Mutating a minibinder against a DUF5053 protein

The target is a DUF5053 domain-containing protein from Bacteroidales.

Target sequence: MTEDLRNRIDGMIKSMHLLRTESGTVEFDKLFNEVRELATTSEERREAGLYLREQMRMRRKRSDIDIKKIVREAQDVVSLSYIAKQYFNKDRSWLYQRINGTLVNGKPAAFTEQELTILANSLKNIGLKLSEISKSINQSL

Starting binder, the first reference: MSEEEEEEYTPEEFVGMAFFAIRMGDEEFLREVLKELSVEDLDEDFLELLSKLMKRFKDSPNFQKVLDILDEEIKKKRQ

In silico complex, binder last:
């Protein structure tokens, strides 16, 4: 699948949140027509469809996961402000909203599947850093 | 942990995926999208938006069959 085709599908996905507006609907339709012009074979159309389905699956909010319970003890041990900045390039309130399920536009904030993967990796990396510090202290005795 | 998994796409995301499936002729994807909709997501404003946008995309193959799938799946969710 070409980079041009991927970029158009990425644009369609970005414009979905505006579909209740006339301008958002026009932009979405424009991008779809560009996808059809680029994906001229049935194989390219299938690849485009599979790409969109995978991207939407990764954007799925996981409100079913009680992340606040899972990370409860981590909040006493690690800086969530550090995680927000270093791993998400966001501020601490963005992360606290998703951990606590704070209402944003009438819906609880939640992590996507992709964001949960980043969170898990951040905790793993922090654990490895702490393990290395422990080793360094012991080596200095 | 109760297993009513709520995979939260927004209504707009559902509409966008449905339109893509319709315009590409991907019946399997359309049925998958419609199966994940909750009854609360099927408000009149959502259905009016979907209907409007389907009229703009009547060039899809088997358009009447797509309308039948939509009607079938929506009826299942409403009872």
């Amino acid at each position: 699948m070409t980079e041009d085709l991927r970029n158009r599908i990425d644009g369609m996905i970005k414009s979905m949140h505006l579909l209740r507006t006339e301008s958002g609907t026009v932009e979405f339709d424009k991008l779809f027509n560009e996808v059809r012009e680029l994906a001229t074979t049935s194989e390219e159309r299938r690849e485009a469809g599979l790409y969109l389905r995978e991207q939407m699956r990764m954007r799925r909010k996981r409100s079913d996961i009680d992340i606040k319970k899972i990370v409860r003890e981590a909040q006493d041990v690690v800086s969530l402000s550090y995680i927000a900045k270093q791993y998400f390039n966001k501020d601490r309130s963005w992360l606290y909203q998703r951990i606590n399920g704070t209402l944003v536009n009438g819906k609880p904030a939640a992590f996507t599947e992709q964001e949960l993967t980043i969170l898990a990796n951040s905790l793993k990396n922090i654990g490895l850093k702490l393990s290395e510090i422990s080793k360094s202290i012991n080596q200095s005795l | 942990m109760s297993e009513e998994e709520e995979e939260e796409y927004t209504p707009e995301e559902f509409v966008g995926m449905a339109f893509f499936a319709i315009r590409m002729g991907d019946e399997e994807f359309l049925r998958e999208v419609l199966k994940e909709l909750s009854v609360e997501d099927l408000d009149e404003d959502f259905l009016e938006l979907l209907s409007k946008l389907m009229k703009r995309f009547k060039d899809s193959p088997n358009f009447q069959k797509v309308l039948d799938i939509l009607d079938e799946e929506i009826k299942k969710k409403r009872q």

Every structure and binding outcome here comes from computation, not experiment.

What is the expected effect of the binder mutations F20->N and M24->D? Prediction: greatly diminished binding. In the reference, F20 lies against target M12, F32, G49 and L52, and M24 against target F32 and R45. The variant cannot be placed reliably, probably because these small polar groups on helix 1 suit a mostly hydrophobic patch poorly.

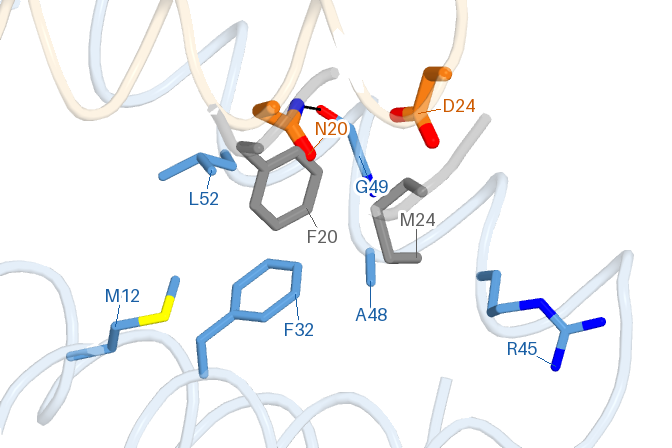
F20->N and M24->D, with old side chains gray, new ones orange, and target M12, F32, R45, A48, G49 and L52 blue. Throughout, dashed lines are the polar contacts of just the one model drawn; the discussion ignores those that don't recur across predictions.

Do D43->P, F46->Q and L49->I improve, impair or maintain binding? Prediction: they likely impair it severely. On helix 3, L49 rests on target L19 and R20, whereas isoleucine makes no lasting contact and the binder shifts. Loop position 43 and helix position 46 have no stable target contact before or after, so any effect there may come through the binder's own shape.

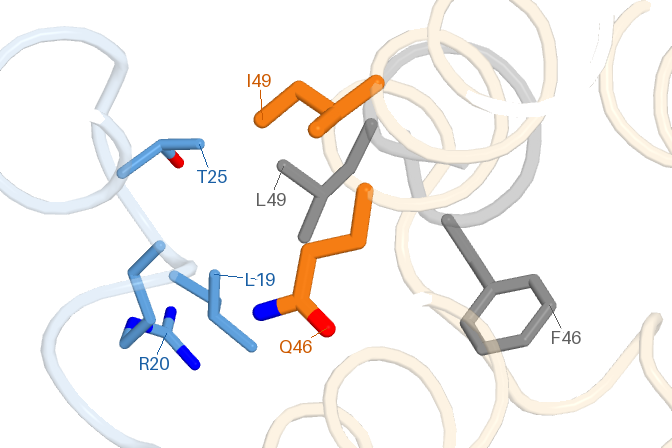
L49->I and F46->Q, with target L19, R20 and T25.

How do E12->I, F20->Y and L53->Q affect the favourability of binding? Prediction: it stays about the same, and the reference stands. I12 trades a salt bridge to target R20 for packing against target H17, L19 and R20. Y20 still meets target M12, F32 and L52 in a shifted pose, while Q53 only grazes target T25, where leucine packs. Position 20 seems to tolerate another aromatic ring.

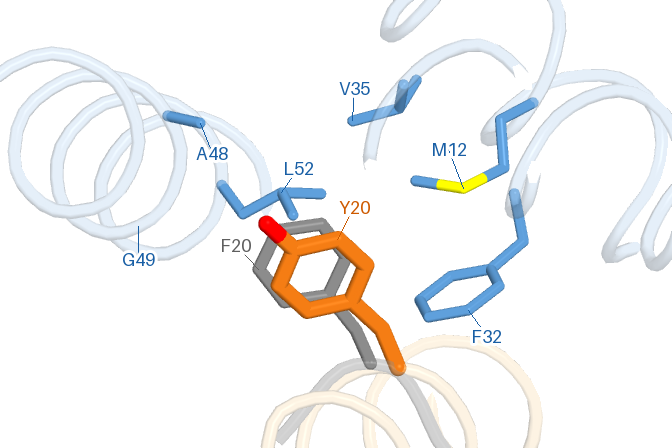
F20->Y, with target residues including M12, F32 and L52.

Would E13->K and M24->V make the binder better? Prediction: probably not; it looks far worse. K13 keeps contact with target M16, loses target M56 and brings a positive charge near target R59. The shorter V24 no longer reaches target F32 or R45, and the binder shifts. Repulsion and lost packing could both contribute.

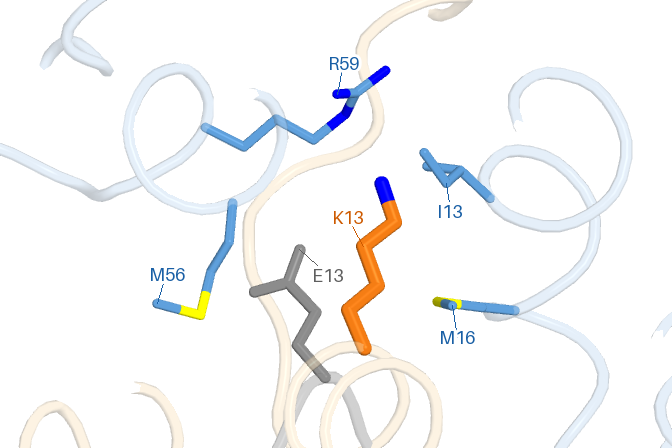
E13->K, with target I13, M16, M56 and R59.

What should E7->K and E36->R do to binding? Prediction: they are expected to enhance it, and this variant becomes the reference. Loop residue 7 gives up its salt bridge to target R60, but binder E8 takes over that partner and binder E6 pairs with target K61. The new pairings may outweigh the like charge that binder R36, on helix 2, places near target R60.

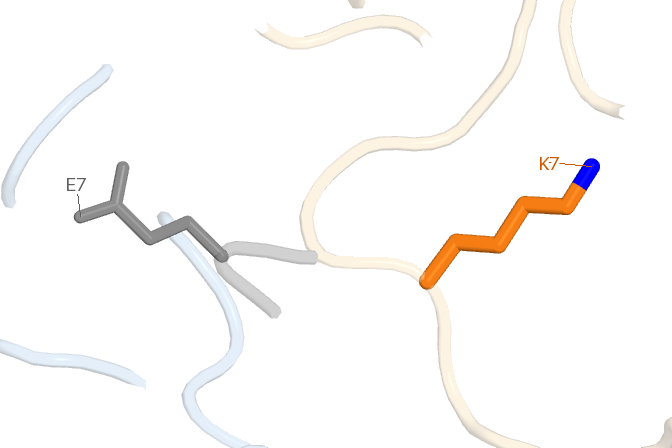
E7->K, with the old binder laid onto the new pose and no target residue close enough to draw.

Is binding improved, impaired or maintained by E12->D, F19->Y and K52->R? Prediction: likely improved, and all three are carried forward. F19 has no persistent contact in the reference, but Y19 nestles against target L19, F28 and F32 and hydrogen-bonds to target D29. Tyrosine plausibly suits this hydrophobic patch with a polar edge. D12 keeps the salt bridge to target R20 and adds target H17. R52 moves a hydrogen bond from the backbone of target R20 to that of L19, and lies along target T21 and E22. No single mutation can take the credit.

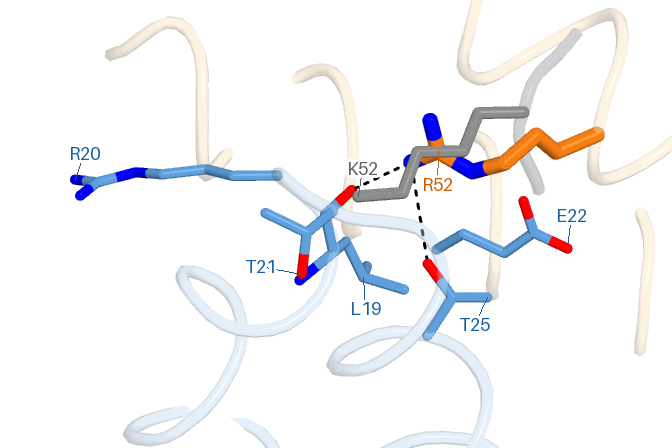
K52->R, with target L19, R20, T21, E22 and T25.

Does binding become more or less favourable with E8->G and L49->I? Prediction: it is essentially unaffected, so neither is kept. G8 loses the salt bridge to target R60 but retains the backbone hydrogen bond with target K61, which needs no side chain. Position 49 only brushes the target either way. A new salt bridge from binder E4 to target K107 may offset the losses, which include binder E6's pairing with target K61.

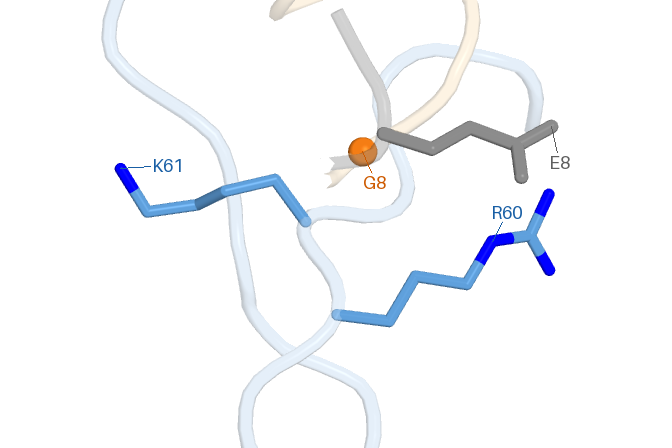
E8->G, with target R60 and K61.

Would Y9->L, E27->R and D41->E give a better binder? Prediction: probably not; it looks much worse. In the loop, L9 still touches target M56 and R59 but loses target R60, and its side chain cannot replace tyrosine's hydrogen bond to the target M56 backbone. The pose changes. Positions 27 and 41 hold no stable target contact, so suspicion falls on position 9.

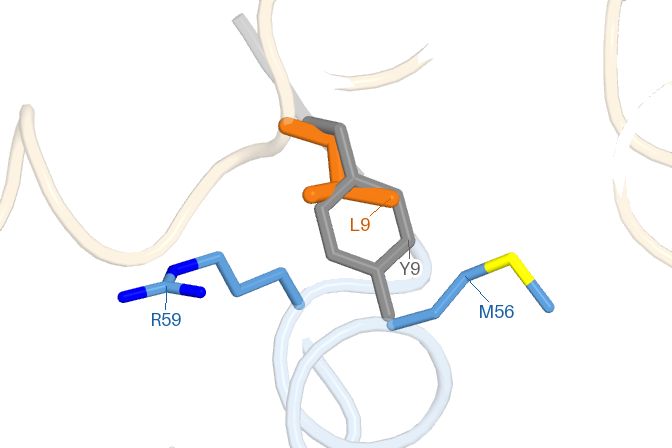
Y9->L, with target M56 and R59 and the old binder laid onto the new pose.

What effect is expected from V15->A, E32->Q and R56->K? Prediction: enhanced binding, making this the new reference. A15 still rests on target L19, Q32 loses a salt bridge to target R53, and K56 keeps one to target D29 while leaving target T25 and V26. Packing is redistributed: binder F20 gains target G49 but loses M16, and binder F29 gains target L52. These contacts do not clearly explain the gain.

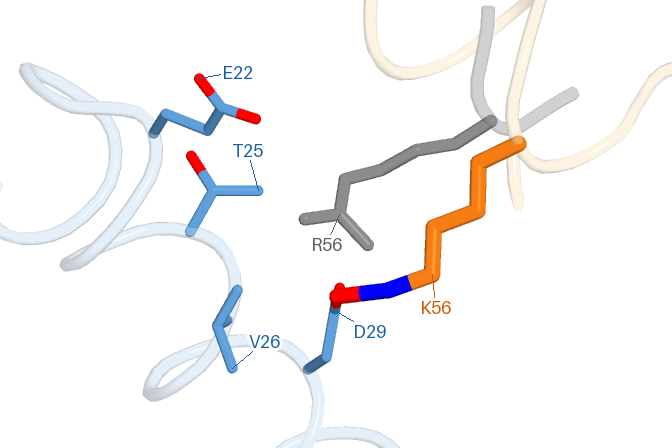
R56->K, with target E22, T25, V26 and D29.

Will E5->I, G16->K and M24->L strengthen, weaken or preserve binding? Prediction: they likely weaken it sharply. No reliable complex emerges. In the reference, E5 grazes target P108, G16 sits by target M16 and L19, and M24 meets target F32. Lysine may not fit where glycine does, or branched leucine may substitute poorly for methionine.

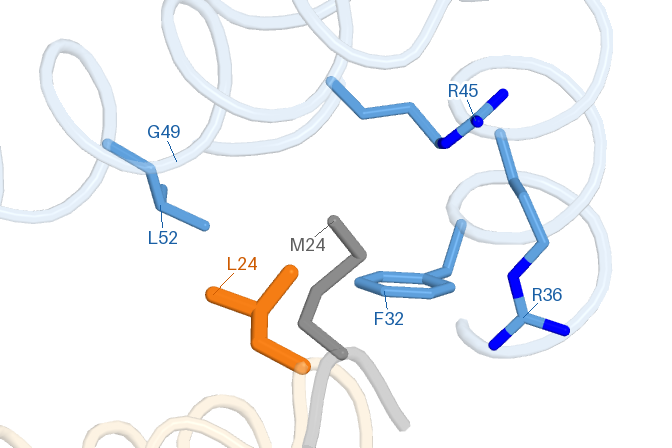
M24->L, with target F32, R36, R45, G49 and L52.

How does the favourability of binding respond to Y9->L, D43->N and F46->Q? Prediction: it goes down. L9 again lacks the hydrogen bond to target M56 and the contact with target R60. The binder shifts, and its E8 loses the backbone bond to target K61. N43 and Q46 both gain contact with target R20, apparently without making up the difference.

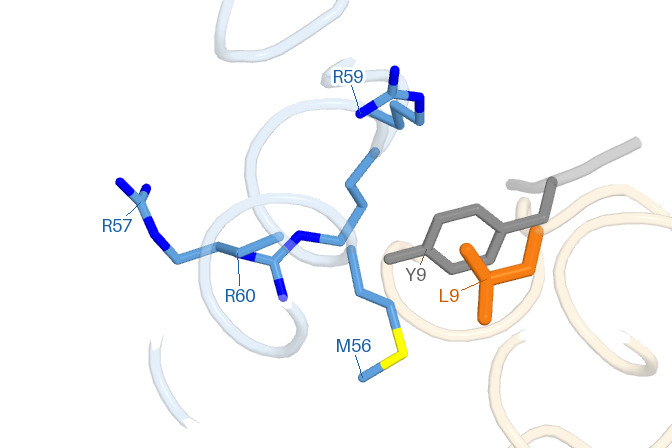
Y9->L, with target M56, R57, R59 and R60.

Would the binder benefit from E8->G and F46->Q? Prediction: probably not; it looks worse. G8 gives up packing and a salt bridge with target R60, while position 46 has no regular target partner as either residue. Since E8->G was tolerated in an earlier variant, F46->Q is a suspect, though the reference has since changed.

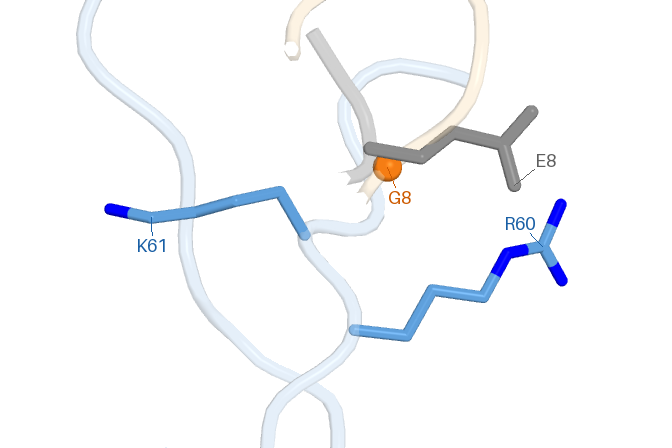
E8->G, with target R60 and K61.

How are F46->Q and D71->E expected to affect binding? Prediction: they should diminish it. Neither position, on helices 3 and 4 respectively, engages the target steadily before or after, so the contacts leave this unexplained. Phenylalanine may support the binder's own fold.

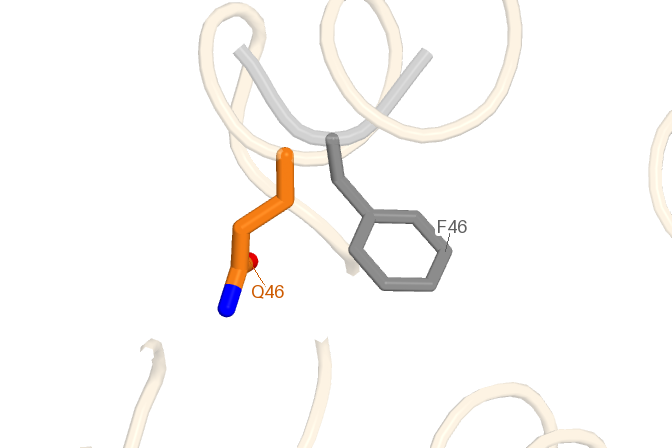
F46->Q, with no target residue near enough to show.

Do E5->D and F46->Q help, harm or maintain binding? Prediction: they likely harm it. Loop position 5 swaps a glancing contact with target P108 for one with K107, and position 46 still has no firm partner. Binder A15 loses target L19, and binder R36 loses target R60. The recurring F46->Q is the likelier cause, although it has not been tested alone.

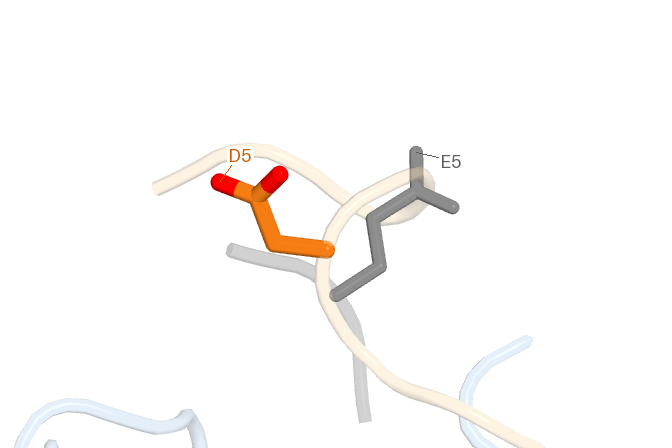
E5->D, with no target residue near enough to show.

What happens to the favourability of binding with E8->G, E13->Q and L49->I? Prediction: it falls. G8 loses the salt bridge to target R60, and Q13 loses the one to target R59 while staying against target M56. I49 meets target L19 as leucine does. Removing two acids beside this basic stretch plausibly accounts for the decline.

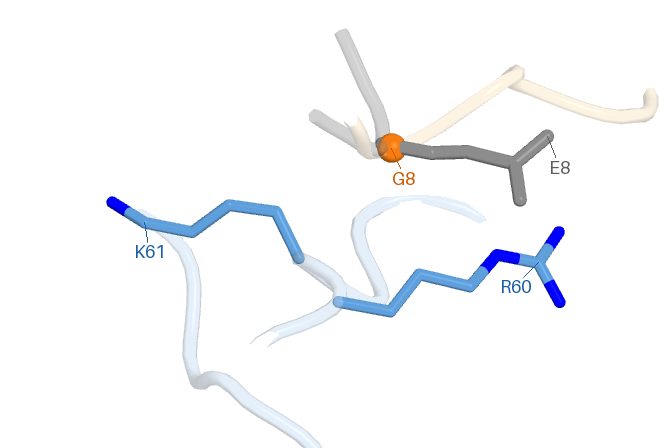
E8->G, with target R60 and K61.

Would Y19->E, E28->R and R52->F improve the binder? Prediction: probably not; it looks far worse. With no dependable pose, the reasons must be inferred from the reference. E19 removes the ring lying against target L19, F28 and F32 and would set an acid beside target D29. R28 would face its former salt-bridge partner, target R53, with a like charge. The F52 side chain cannot make arginine's hydrogen bonds to target T25 and the target L19 backbone.

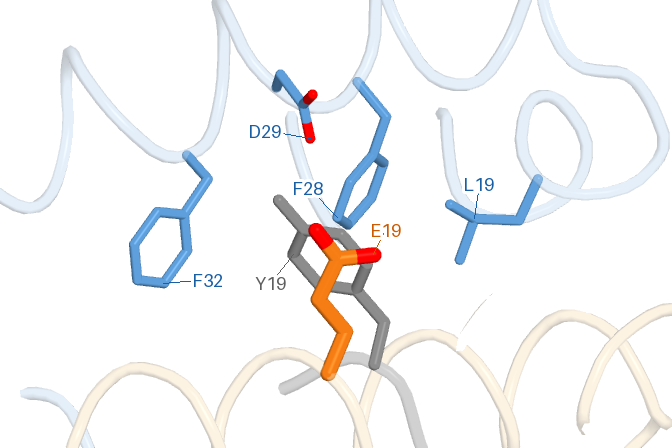
Y19->E, with target L19, F28, D29 and F32.

The best design overall carries E7->K, E12->D, V15->A, F19->Y, E32->Q, E36->R, K52->R and R56->K. It is predicted to bind far better than the start, with a confidently modelled interface.

Final sequence: MSEEEEKEYTPDEFAGMAYFAIRMGDEEFLRQVLKRLSVEDLDEDFLELLSRLMKKFKDSPNFQKVLDILDEEIKKKRQ

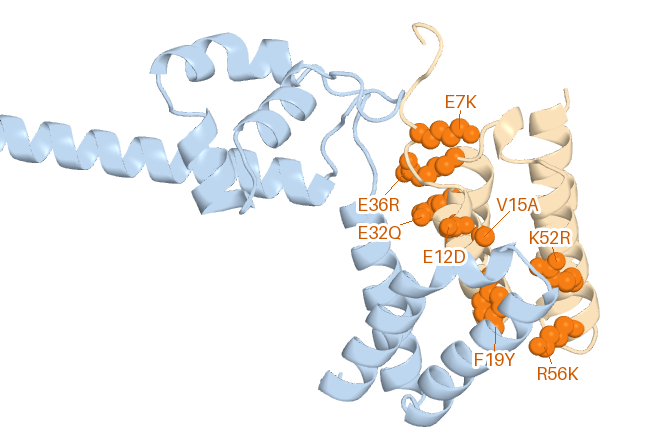
The final complex, with the target pale blue, the binder pale orange and side chains that differ from the start as orange spheres.

Against this target, the predictions favour a hydrophobic face on binder helix 1: an aromatic ring at 20 for target M12, F32 and L52, methionine at 24 for target F32, and tyrosine at 19 to combine packing with a hydrogen bond to target D29. In the preceding loop, they favour tyrosine at 9 for the target M56 backbone. Around this core they favour complementary charges, with acids at binder 8, 12, 13 and 28 facing target R60, R20, R59 and R53 respectively, and bases at binder 23 and 56 facing target D29. Arginine at binder 52 adds hydrogen bonds.

They disfavour variants with small polar residues in the hydrophobic face, lysine at binder 13 or 16, leucine at 9, or aspartate, valine or leucine at 24. They also favour keeping binder F46 over glutamine, despite its lack of stable target contact. Because every variant combines mutations, each of these preferences remains an inference.